Mutations in a nanobody against holo-[acyl-carrier-protein] synthase

The target is holo-[acyl-carrier-protein] synthase from Sutterellaceae, an enzyme that attaches phosphopantetheine to acyl carrier protein. The site spans several helices and an adjoining loop, with charged residues bordering a hydrophobic patch.

Target sequence: MIRGIGCDVVEVSRVADVLGKHGERFVERLLTENERPLYRKRKALGDSHALAFVASRWAVKEAVSKALGTGIAEDVTFQSMEVMHNAKGAPLMLFKDPLKERLMQEGLFVHVSITDEKSVVAAFAVAEQRS

Starting nanobody: QVQLVESGGGVVQPGRSLRLSCAASGSTEDIYVMGWYRQAPGKQRELVASIIEFIGRTNYADSVKGRFTISRDNSKNTMYLQMNSLKPEDTAVYYCYAMDDKPKNNNYPKPYNYWGQGTQVTVSS

Computed backbone of the complex, before any changes:
């Protein structure tokens, strides 16, 4: 049963603006400890790759937060959500406690889709309840 | 520690406007999200509007889009909710909300949530 859906769009230029204002503290707030090495790898390829990476994580986490019903609030934070990749390179949503435990107790699974162009990233999320 | 004090609630007729204020005090430099929730009798508390401070992103519930506007004033410790074209279904207690992200360490990213005491908004003819 679908419990919620969310979508979000992030302009890459908006990421550049926020980075200009807040510097690396912005990245530290948005990305988990495990996501930061992935960001640094993209930054080594060039600023445009770094901006696109940040935009993708921002958009996905916002979309997931909407699918969960609260937006970024309470136990749904940029730090309690983590986007990694499996061995085949597909995106893998991971959650940290206390959010992880709550989702397990509620039987909620979250599925995401991410797409991008040069200037924007769009993300979609579905929260599915399995009985 | 953050303290939140709401004001501006009241009784108004449908179609009229109200402006809610939320004064934040204390250790406000690490506030991550500010927003407004509401709770009508017999219903669950719901998000009305929010600002994610460090990215400037505003979000609105579908039921209030185009009618309500969340903002901060030039004094960086006060948040507003301008509520236009009020409807009877907007009747609720409105709560100011803030969340900080002062991390204790990377292994325990638990935010601290702050709630105001609430202000009643009643839309009735």
């Amino acid at each position: 049963m679908i419990r919620g859906i969310g979508c979000d769009v992030v302009e890459v230029s908006r990421v550049a603006d926020v980075l200009g204002k807040h510097g690396e503290r912005f990245v530290e707030r948005l990305l988990t400890e495990n996501e930061r090495p992935l960001y640094r790898k993209r930054k080594a390829l060039g600023d445009s790759h770094a901006l696109a990476f940040v935009a993708s994580r921002w958009a996905v986490k916002e979309a997931v937060s909407k699918a969960l019903g609260t937006g970024i609030a309470e136990d749904v934070t940029f730090q309690s959500m983590e986007v990694m990749h499996n061995a085949k390179g597909a995106p893998l949503m991971l959650f940290k406690d206390p959010l992880k435990e709550r989702l397990m107790q509620e039987g909620l699974f979250v599925h995401v889709s991410i797409t991008d162009e040069k200037s924007v990233v769009a993300a979609f999320a579905v929260a599915e309840q399995r009985s | 520690q953050v303290q939140l004090v709401e004001s501006g609630g009241g009784v108004v007729q449908p179609g009229r406007s109200l402006r809610l204020s939320c004064a934040a005090s204390g250790s406000t430099e690490d506030i991550y999200v500010m927003g407004w929730y509401r709770q009508a009798p017999g219903k669950q508390r719901e998000l009305v509007a929010s600002i994610i401070e460090f990215i400037g992103r505003t979000n609105y519930a579908d039921s209030v889009k185009g009618r309500f506007t969340i903002s901060r004033d030039n004094s960086k410790n006060t948040m507003y909710l301008q509520m236009n074209s009020l409807k009877p279904e907007d009747t609720a207690v409105y709560y100011c909300y803030a969340m900080d992200d002062k991390p204790k360490n990377n292994n325990y990213p638990k935010p601290y949530n702050y709630w105001g005491q609430g202000t009643q908004v009643t839309v009735s003819s």

Residues are numbered sequentially along each chain, not by an antibody scheme, and all mutations are in the binder. Every structure and outcome here is computed rather than measured. Each mutant is compared with the working design, the best one up to that point.

F54G in CDR2 with N113D in CDR3 is predicted to strongly disfavor binding. Phe54 lies against the target's Phe26, Arg29 and Phe78, whereas Asn113 only grazes its Glu74. The mutant has no reliable placement, plausibly because glycine leaves the hydrophobic patch uncovered, though the two effects cannot be separated.

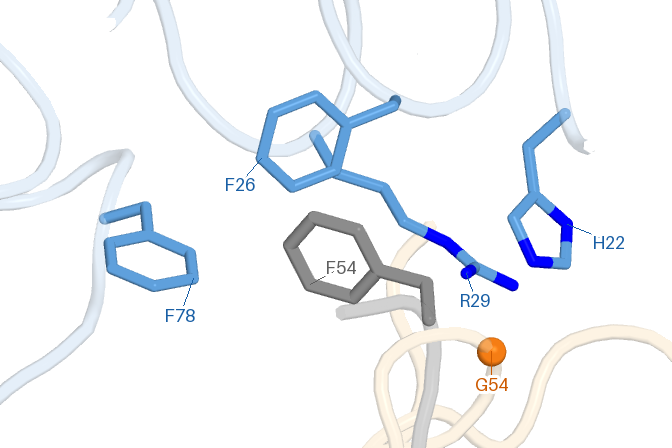
F54G near target His22, Phe26, Arg29 and Phe78, with the old side chain gray, the new one orange and target residues blue. These views use one predicted model apiece and draw its polar contacts as dashes; the text goes by what most predictions agree on, which may be fewer bonds.

When Y97H and N113T are introduced into CDR3, predicted binding is greatly weakened. Tyr97 rests on the target's Ala73 and hydrogen-bonds to the Glu74 backbone. The shorter histidine may not reach as far, but no dependable complex emerges to show this.

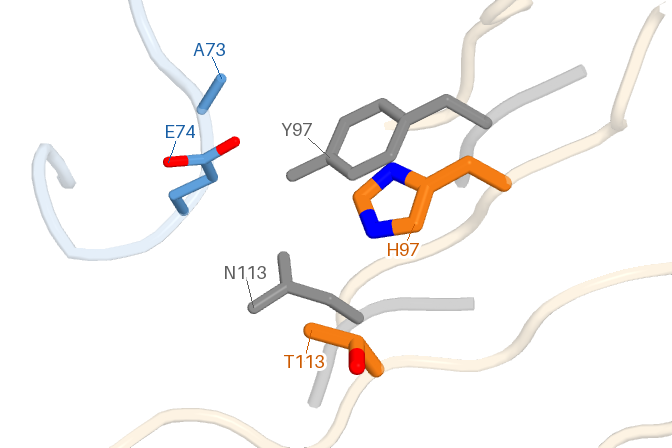
Y97H and N113T near target Ala73 and Glu74.

The combination of F54V and M99L is computed to reduce affinity. Valine offers the target's aromatic patch less surface than phenylalanine, and branched leucine may fit its Ile72 and Thr77 less well than flexible Met99. Both are inferences, since the mutant's placement is uncertain.

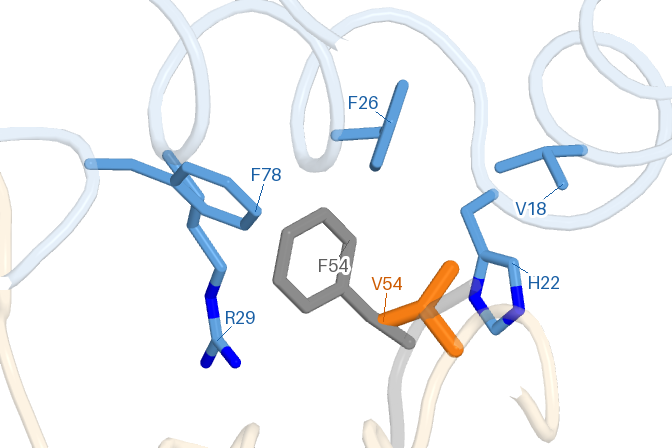
F54V near target Val18, His22, Phe26, Arg29 and Phe78.

G56P in CDR2 has a neutral predicted influence on binding. The backbone hydrogen bond to the target's Arg14 survives, suggesting that the loop tolerates proline's rigidity. The working design keeps glycine.

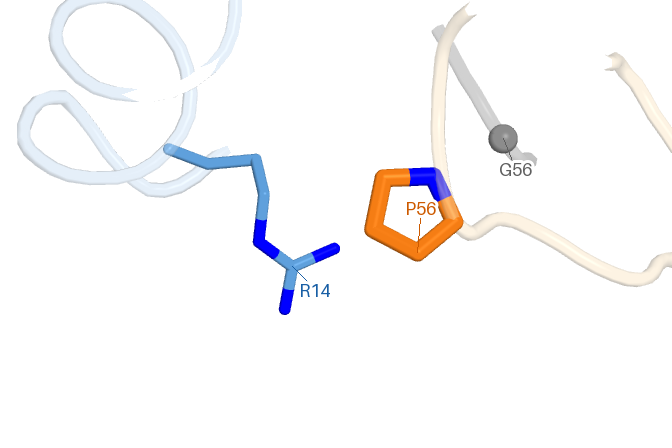
G56P near target Arg14.

With V33Y in CDR1 and N59R in CDR2, modelled binding is weakened. Val33 only brushes the target's Ile72, and Asn59 its Glu62 and Lys66. The larger replacements may crowd the interface, but the mutant cannot be placed well enough to tell.

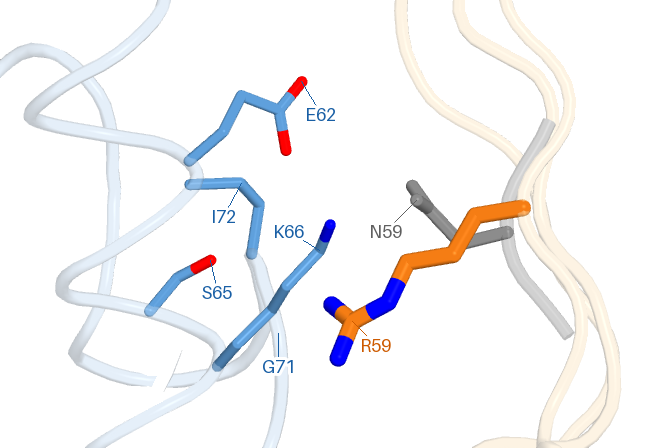
N59R near target Glu62, Ser65, Lys66, Gly71 and Ile72.

F54M together with D101A in CDR3 is predicted to enhance affinity. Met54 gives up the target's Phe78, keeps Phe26 and Arg29, and adds packing against His22 and Arg25, as a long, flexible side chain might. Ala101 loses the salt bridge to the target's Arg29, while the binder's Tyr32 gains packing there and its Tyr37 hydrogen-bonds to target Glu74. Neither mutation can be credited alone, and both enter the working design.

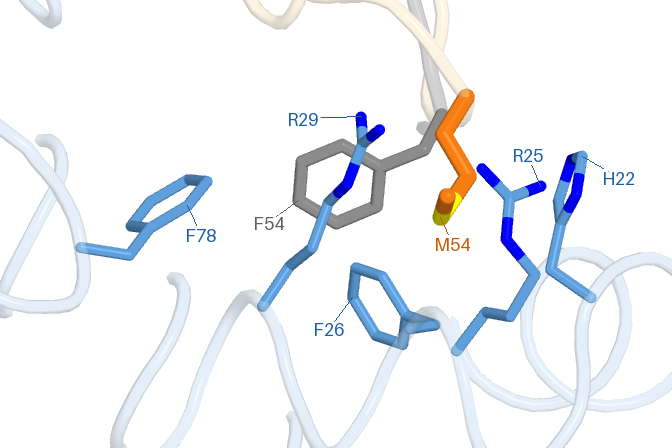
F54M near target His22, Arg25, Phe26, Arg29 and Phe78.

R57I in CDR2 disfavors binding in the model. Arg57 forms salt bridges with the target's Asp8 and Glu62 and a hydrogen bond to the Val9 backbone. Isoleucine only packs against Trp58 and Glu62. The lost polar bonds apparently outweigh any relief of repulsion from the target's Arg14.

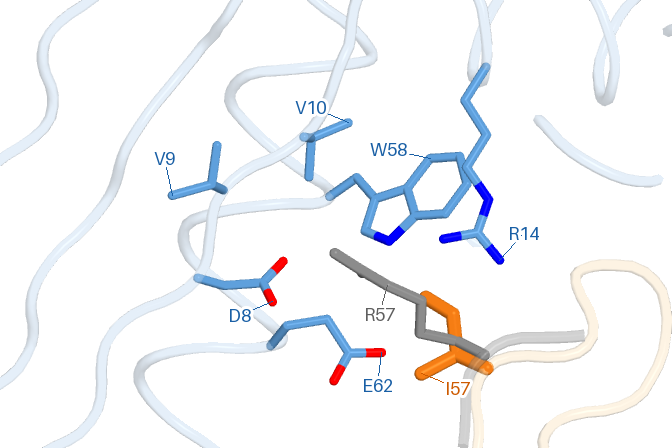
R57I near target Asp8, Val9, Arg14, Trp58 and Glu62.

Introducing D30Y in CDR1 with M99H sharply weakens predicted binding, and no reliable complex forms. Asp30 has little contact at this stage, but Met99 lies along the target's Ala73, Glu74 and Thr77. A rigid, polar ring may suit that loop poorly, although Tyr30 could also be responsible.

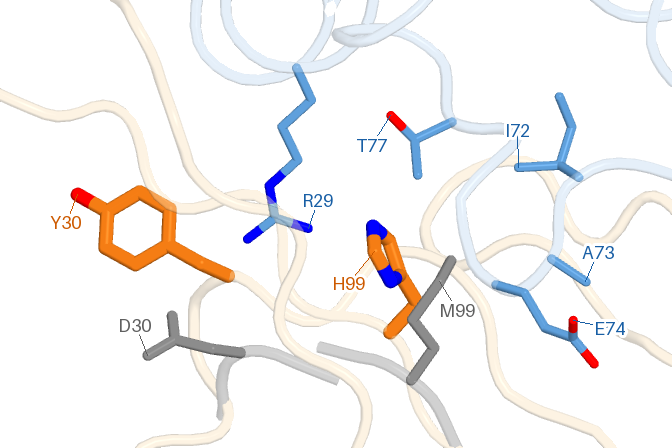
M99H and D30Y near target Arg29, Ile72, Ala73, Glu74 and Thr77.

The computed effect of I55T in CDR2 with P109V in CDR3 is higher affinity. Thr55 retains the target's Phe26 and Trp58 and the backbone bond to Arg14, but loses Val18 and Phe78. Pro109 packs only against the target's Gln79, whereas valine also reaches Ser80 and Lys96 and pairs backbone to backbone with Asp97. Valine has the amide hydrogen that proline lacks, which may explain the gain even as Arg57 loses its bridge to target Glu62. Both mutations are carried forward.

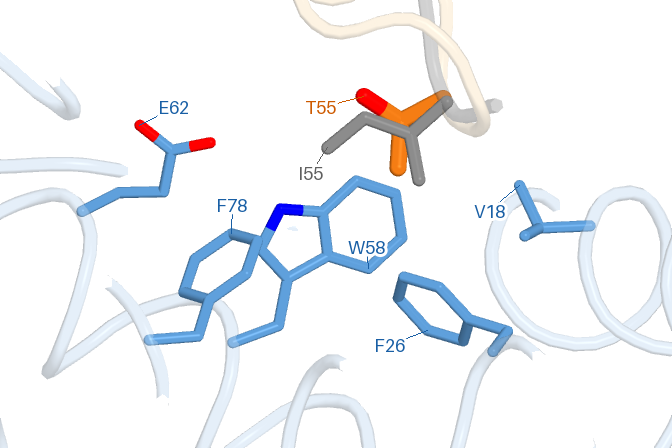
I55T near target Val18, Phe26, Trp58, Glu62 and Phe78.

Y108S and P111I within CDR3 are predicted to favor binding. Ser108 keeps the tyrosine's contact with the target's Asp97 but relinquishes Pro98. Ile111 picks up Pro98 in place of Glu74 while holding Asp75 and Thr77, so an aliphatic side chain seems to fit this groove. The binder's Asp30 also gains a backbone bond to target Arg29. The pair joins the working design.

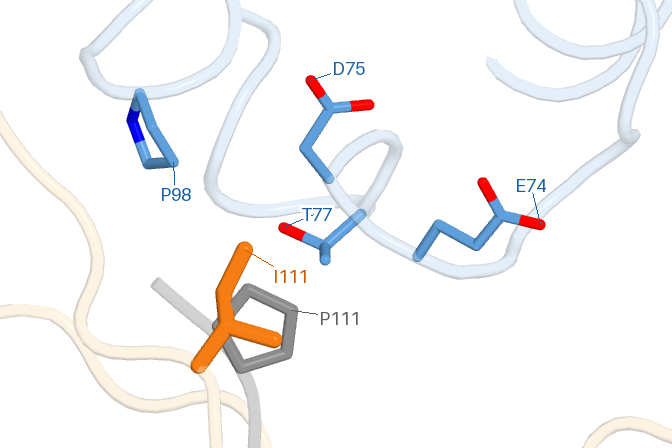
P111I near target Glu74, Asp75, Thr77 and Pro98.

When I111Y and N113R are introduced, modelled binding declines. Tyr111 keeps the packing and adds hydrogen bonds to the target's Thr77 and Asp75 backbone, while Arg113 makes little contact. However, the binder's Val33, Tyr97 and Met99 lose contacts with target Ile72, Glu74 and Ala73, respectively. The added bulk may displace the binder from this loop.

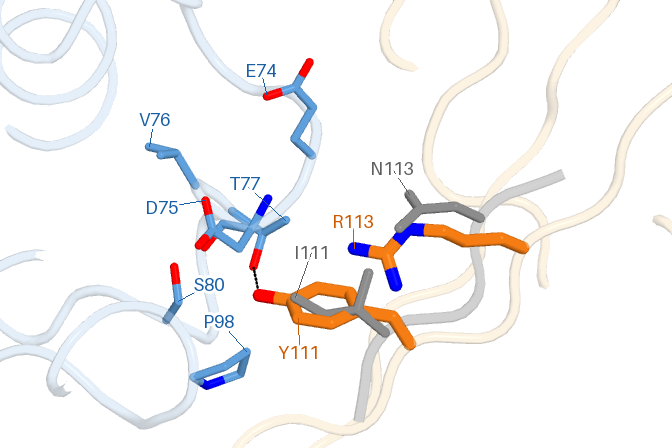
I111Y and N113R near target Glu74, Asp75, Thr77 and Pro98.

E29D in CDR1 with N107D in CDR3 is predicted to be affinity-neutral and is not adopted. Position 29 loses its backbone bond to the target's Arg25. Position 107 keeps its pairing with target Asp97, which uses only backbone atoms.

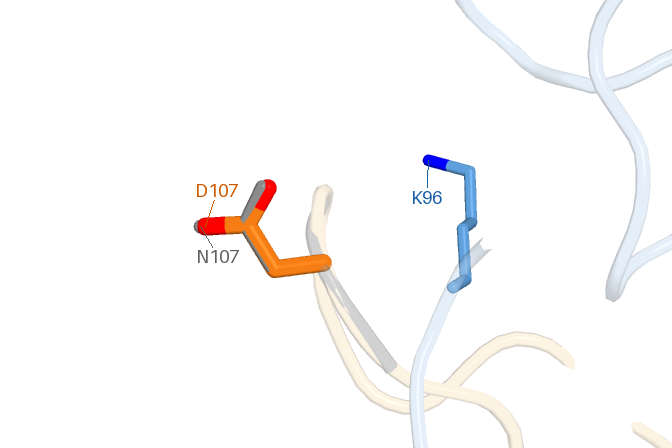
N107D near target Lys96.

I31P in CDR1 and N106K in CDR3 have little influence on computed binding, so the working design stands. Lys106 preserves the backbone bond to the target's Lys96. The binder's backbone bonds from position 31 to target Arg29 and from Glu29 to target Arg25 disappear, suggesting that neither is essential.

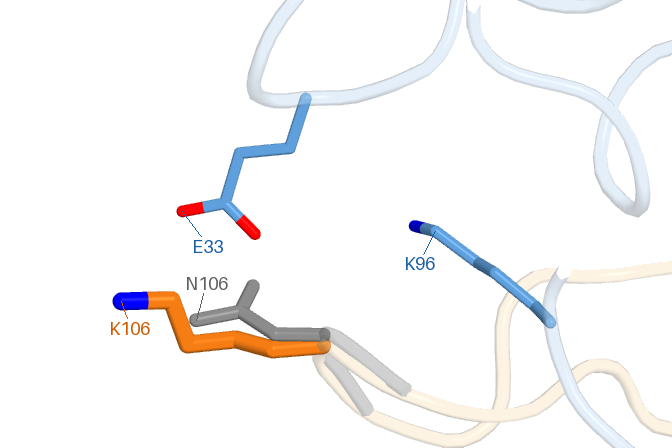
N106K near target Glu33 and Lys96.

With E29D alone, predicted binding is essentially unchanged, and glutamate stays. The backbone bond to the target's Arg25 persists this time, and the length of the acidic side chain appears unimportant.

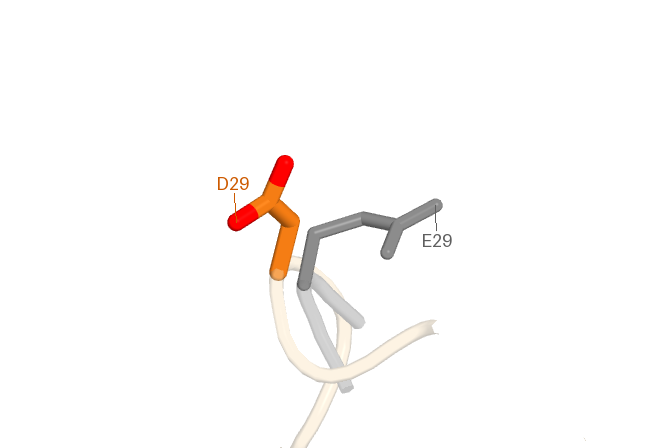
E29D, with no target residue close enough to be drawn.

Y32D in CDR1 is computed to enhance affinity. Tyr32 packs against the target's Arg29 and Phe78 and hydrogen-bonds to the Phe78 backbone. Aspartate trades these for a salt bridge to Arg29, which the binder's Asp100 now also engages. Arg57 bridges to target Glu62 again, although Met99 loses some packing. Charge pairing seems to serve Arg29 better than an aromatic ring here, and the mutation is kept.

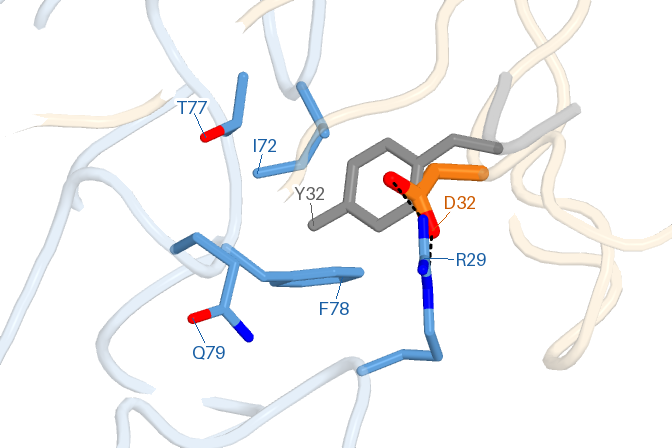
Y32D near target Arg29, Ile72, Thr77, Phe78 and Gln79.

N106I has a neutral predicted influence and is left out. Isoleucine loses the hydrogen bond to the target's Asn34 but retains the backbone bond to Lys96, so the asparagine side chain probably contributes little.

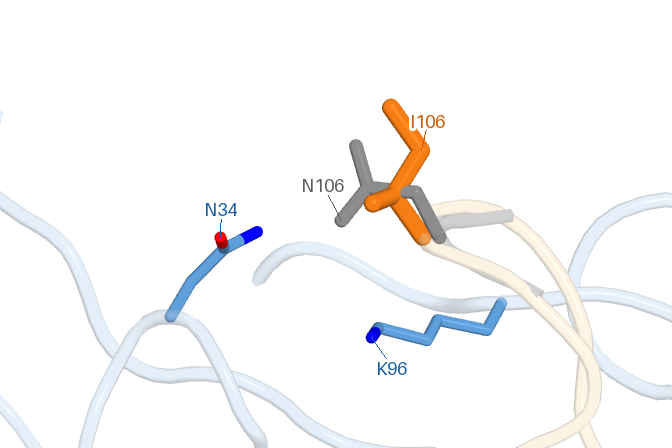
N106I near target Asn34 and Lys96.

When M54V and G56L are introduced, predicted binding is weakened. Val54 still touches the target's His22 and Phe26 but loses Arg25, Arg29 and the backbone bond to His22. Leu56, replacing a glycine that grazes target Arg14, finds no lasting contact. This fits a need for length at position 54, although valine is never tested alone.

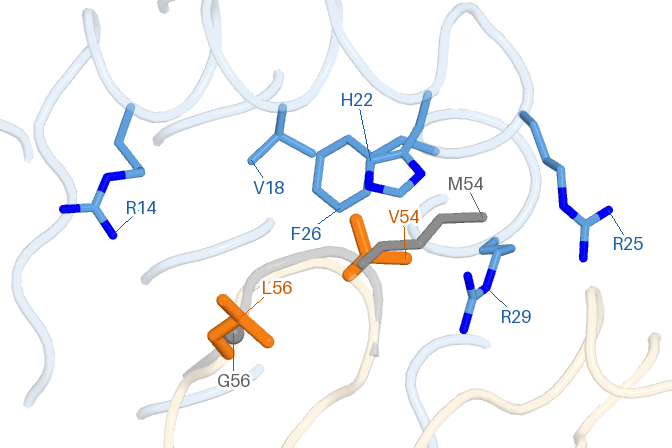
M54V and G56L near target Arg14, His22, Arg25, Phe26 and Arg29.

The modelled effect of N106D with N107H is neutral, and neither is retained. Asp106 loses the bonds to the target's Asn34 and Lys96 and sits near the like-charged Glu33, while His107 maintains the backbone pairing with Asp97. The contacts do not explain why these losses cost so little.

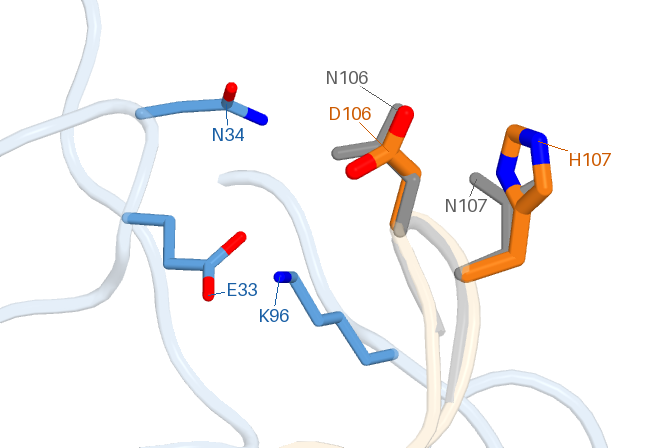
N106D and N107H near target Glu33, Asn34 and Lys96.

The best design overall carries Y32D, F54M, I55T, D101A, Y108S, P109V and P111I. Its interface is modelled with confidence, and it is predicted to bind far better than the starting nanobody.

Final sequence: QVQLVESGGGVVQPGRSLRLSCAASGSTEDIDVMGWYRQAPGKQRELVASIIEMTGRTNYADSVKGRFTISRDNSKNTMYLQMNSLKPEDTAVYYCYAMDAKPKNNNSVKIYNYWGQGTQVTVSS

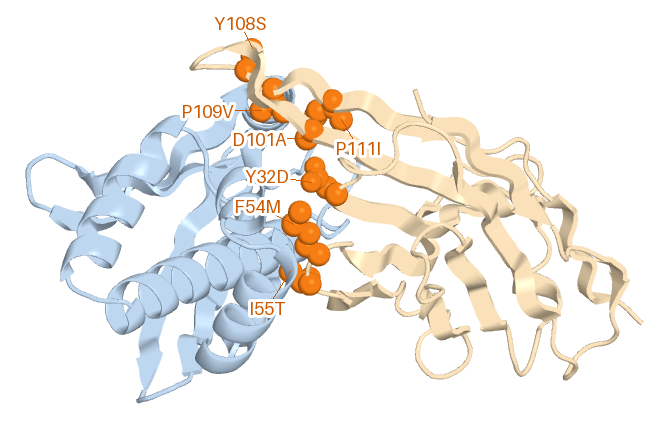
The final complex, with the target pale blue, the binder pale orange and side chains that differ from the start as orange spheres.

For this target, the predictions favor charge pairing around a hydrophobic center. Arginine at binder position 57 meets the target's Asp8 and Glu62, and aspartate at 32 meets its Arg29, each preference supported by a single mutation. Evidence from paired mutations points to a long hydrophobic side chain at 54 over the target's Phe26, to valine at 109, whose backbone pairs with target Asp97, and to isoleucine at 111 against target Thr77 and Pro98. The binder's Tyr97 and Met99 appear worth preserving along the target's Glu74–Thr77 loop, while positions 29, 31, 106 and 107 tolerate the substitutions tried. The predictions argue against isoleucine at 57 and, less certainly, against short side chains at 54 and added bulk at 33, 59, 111 and 113.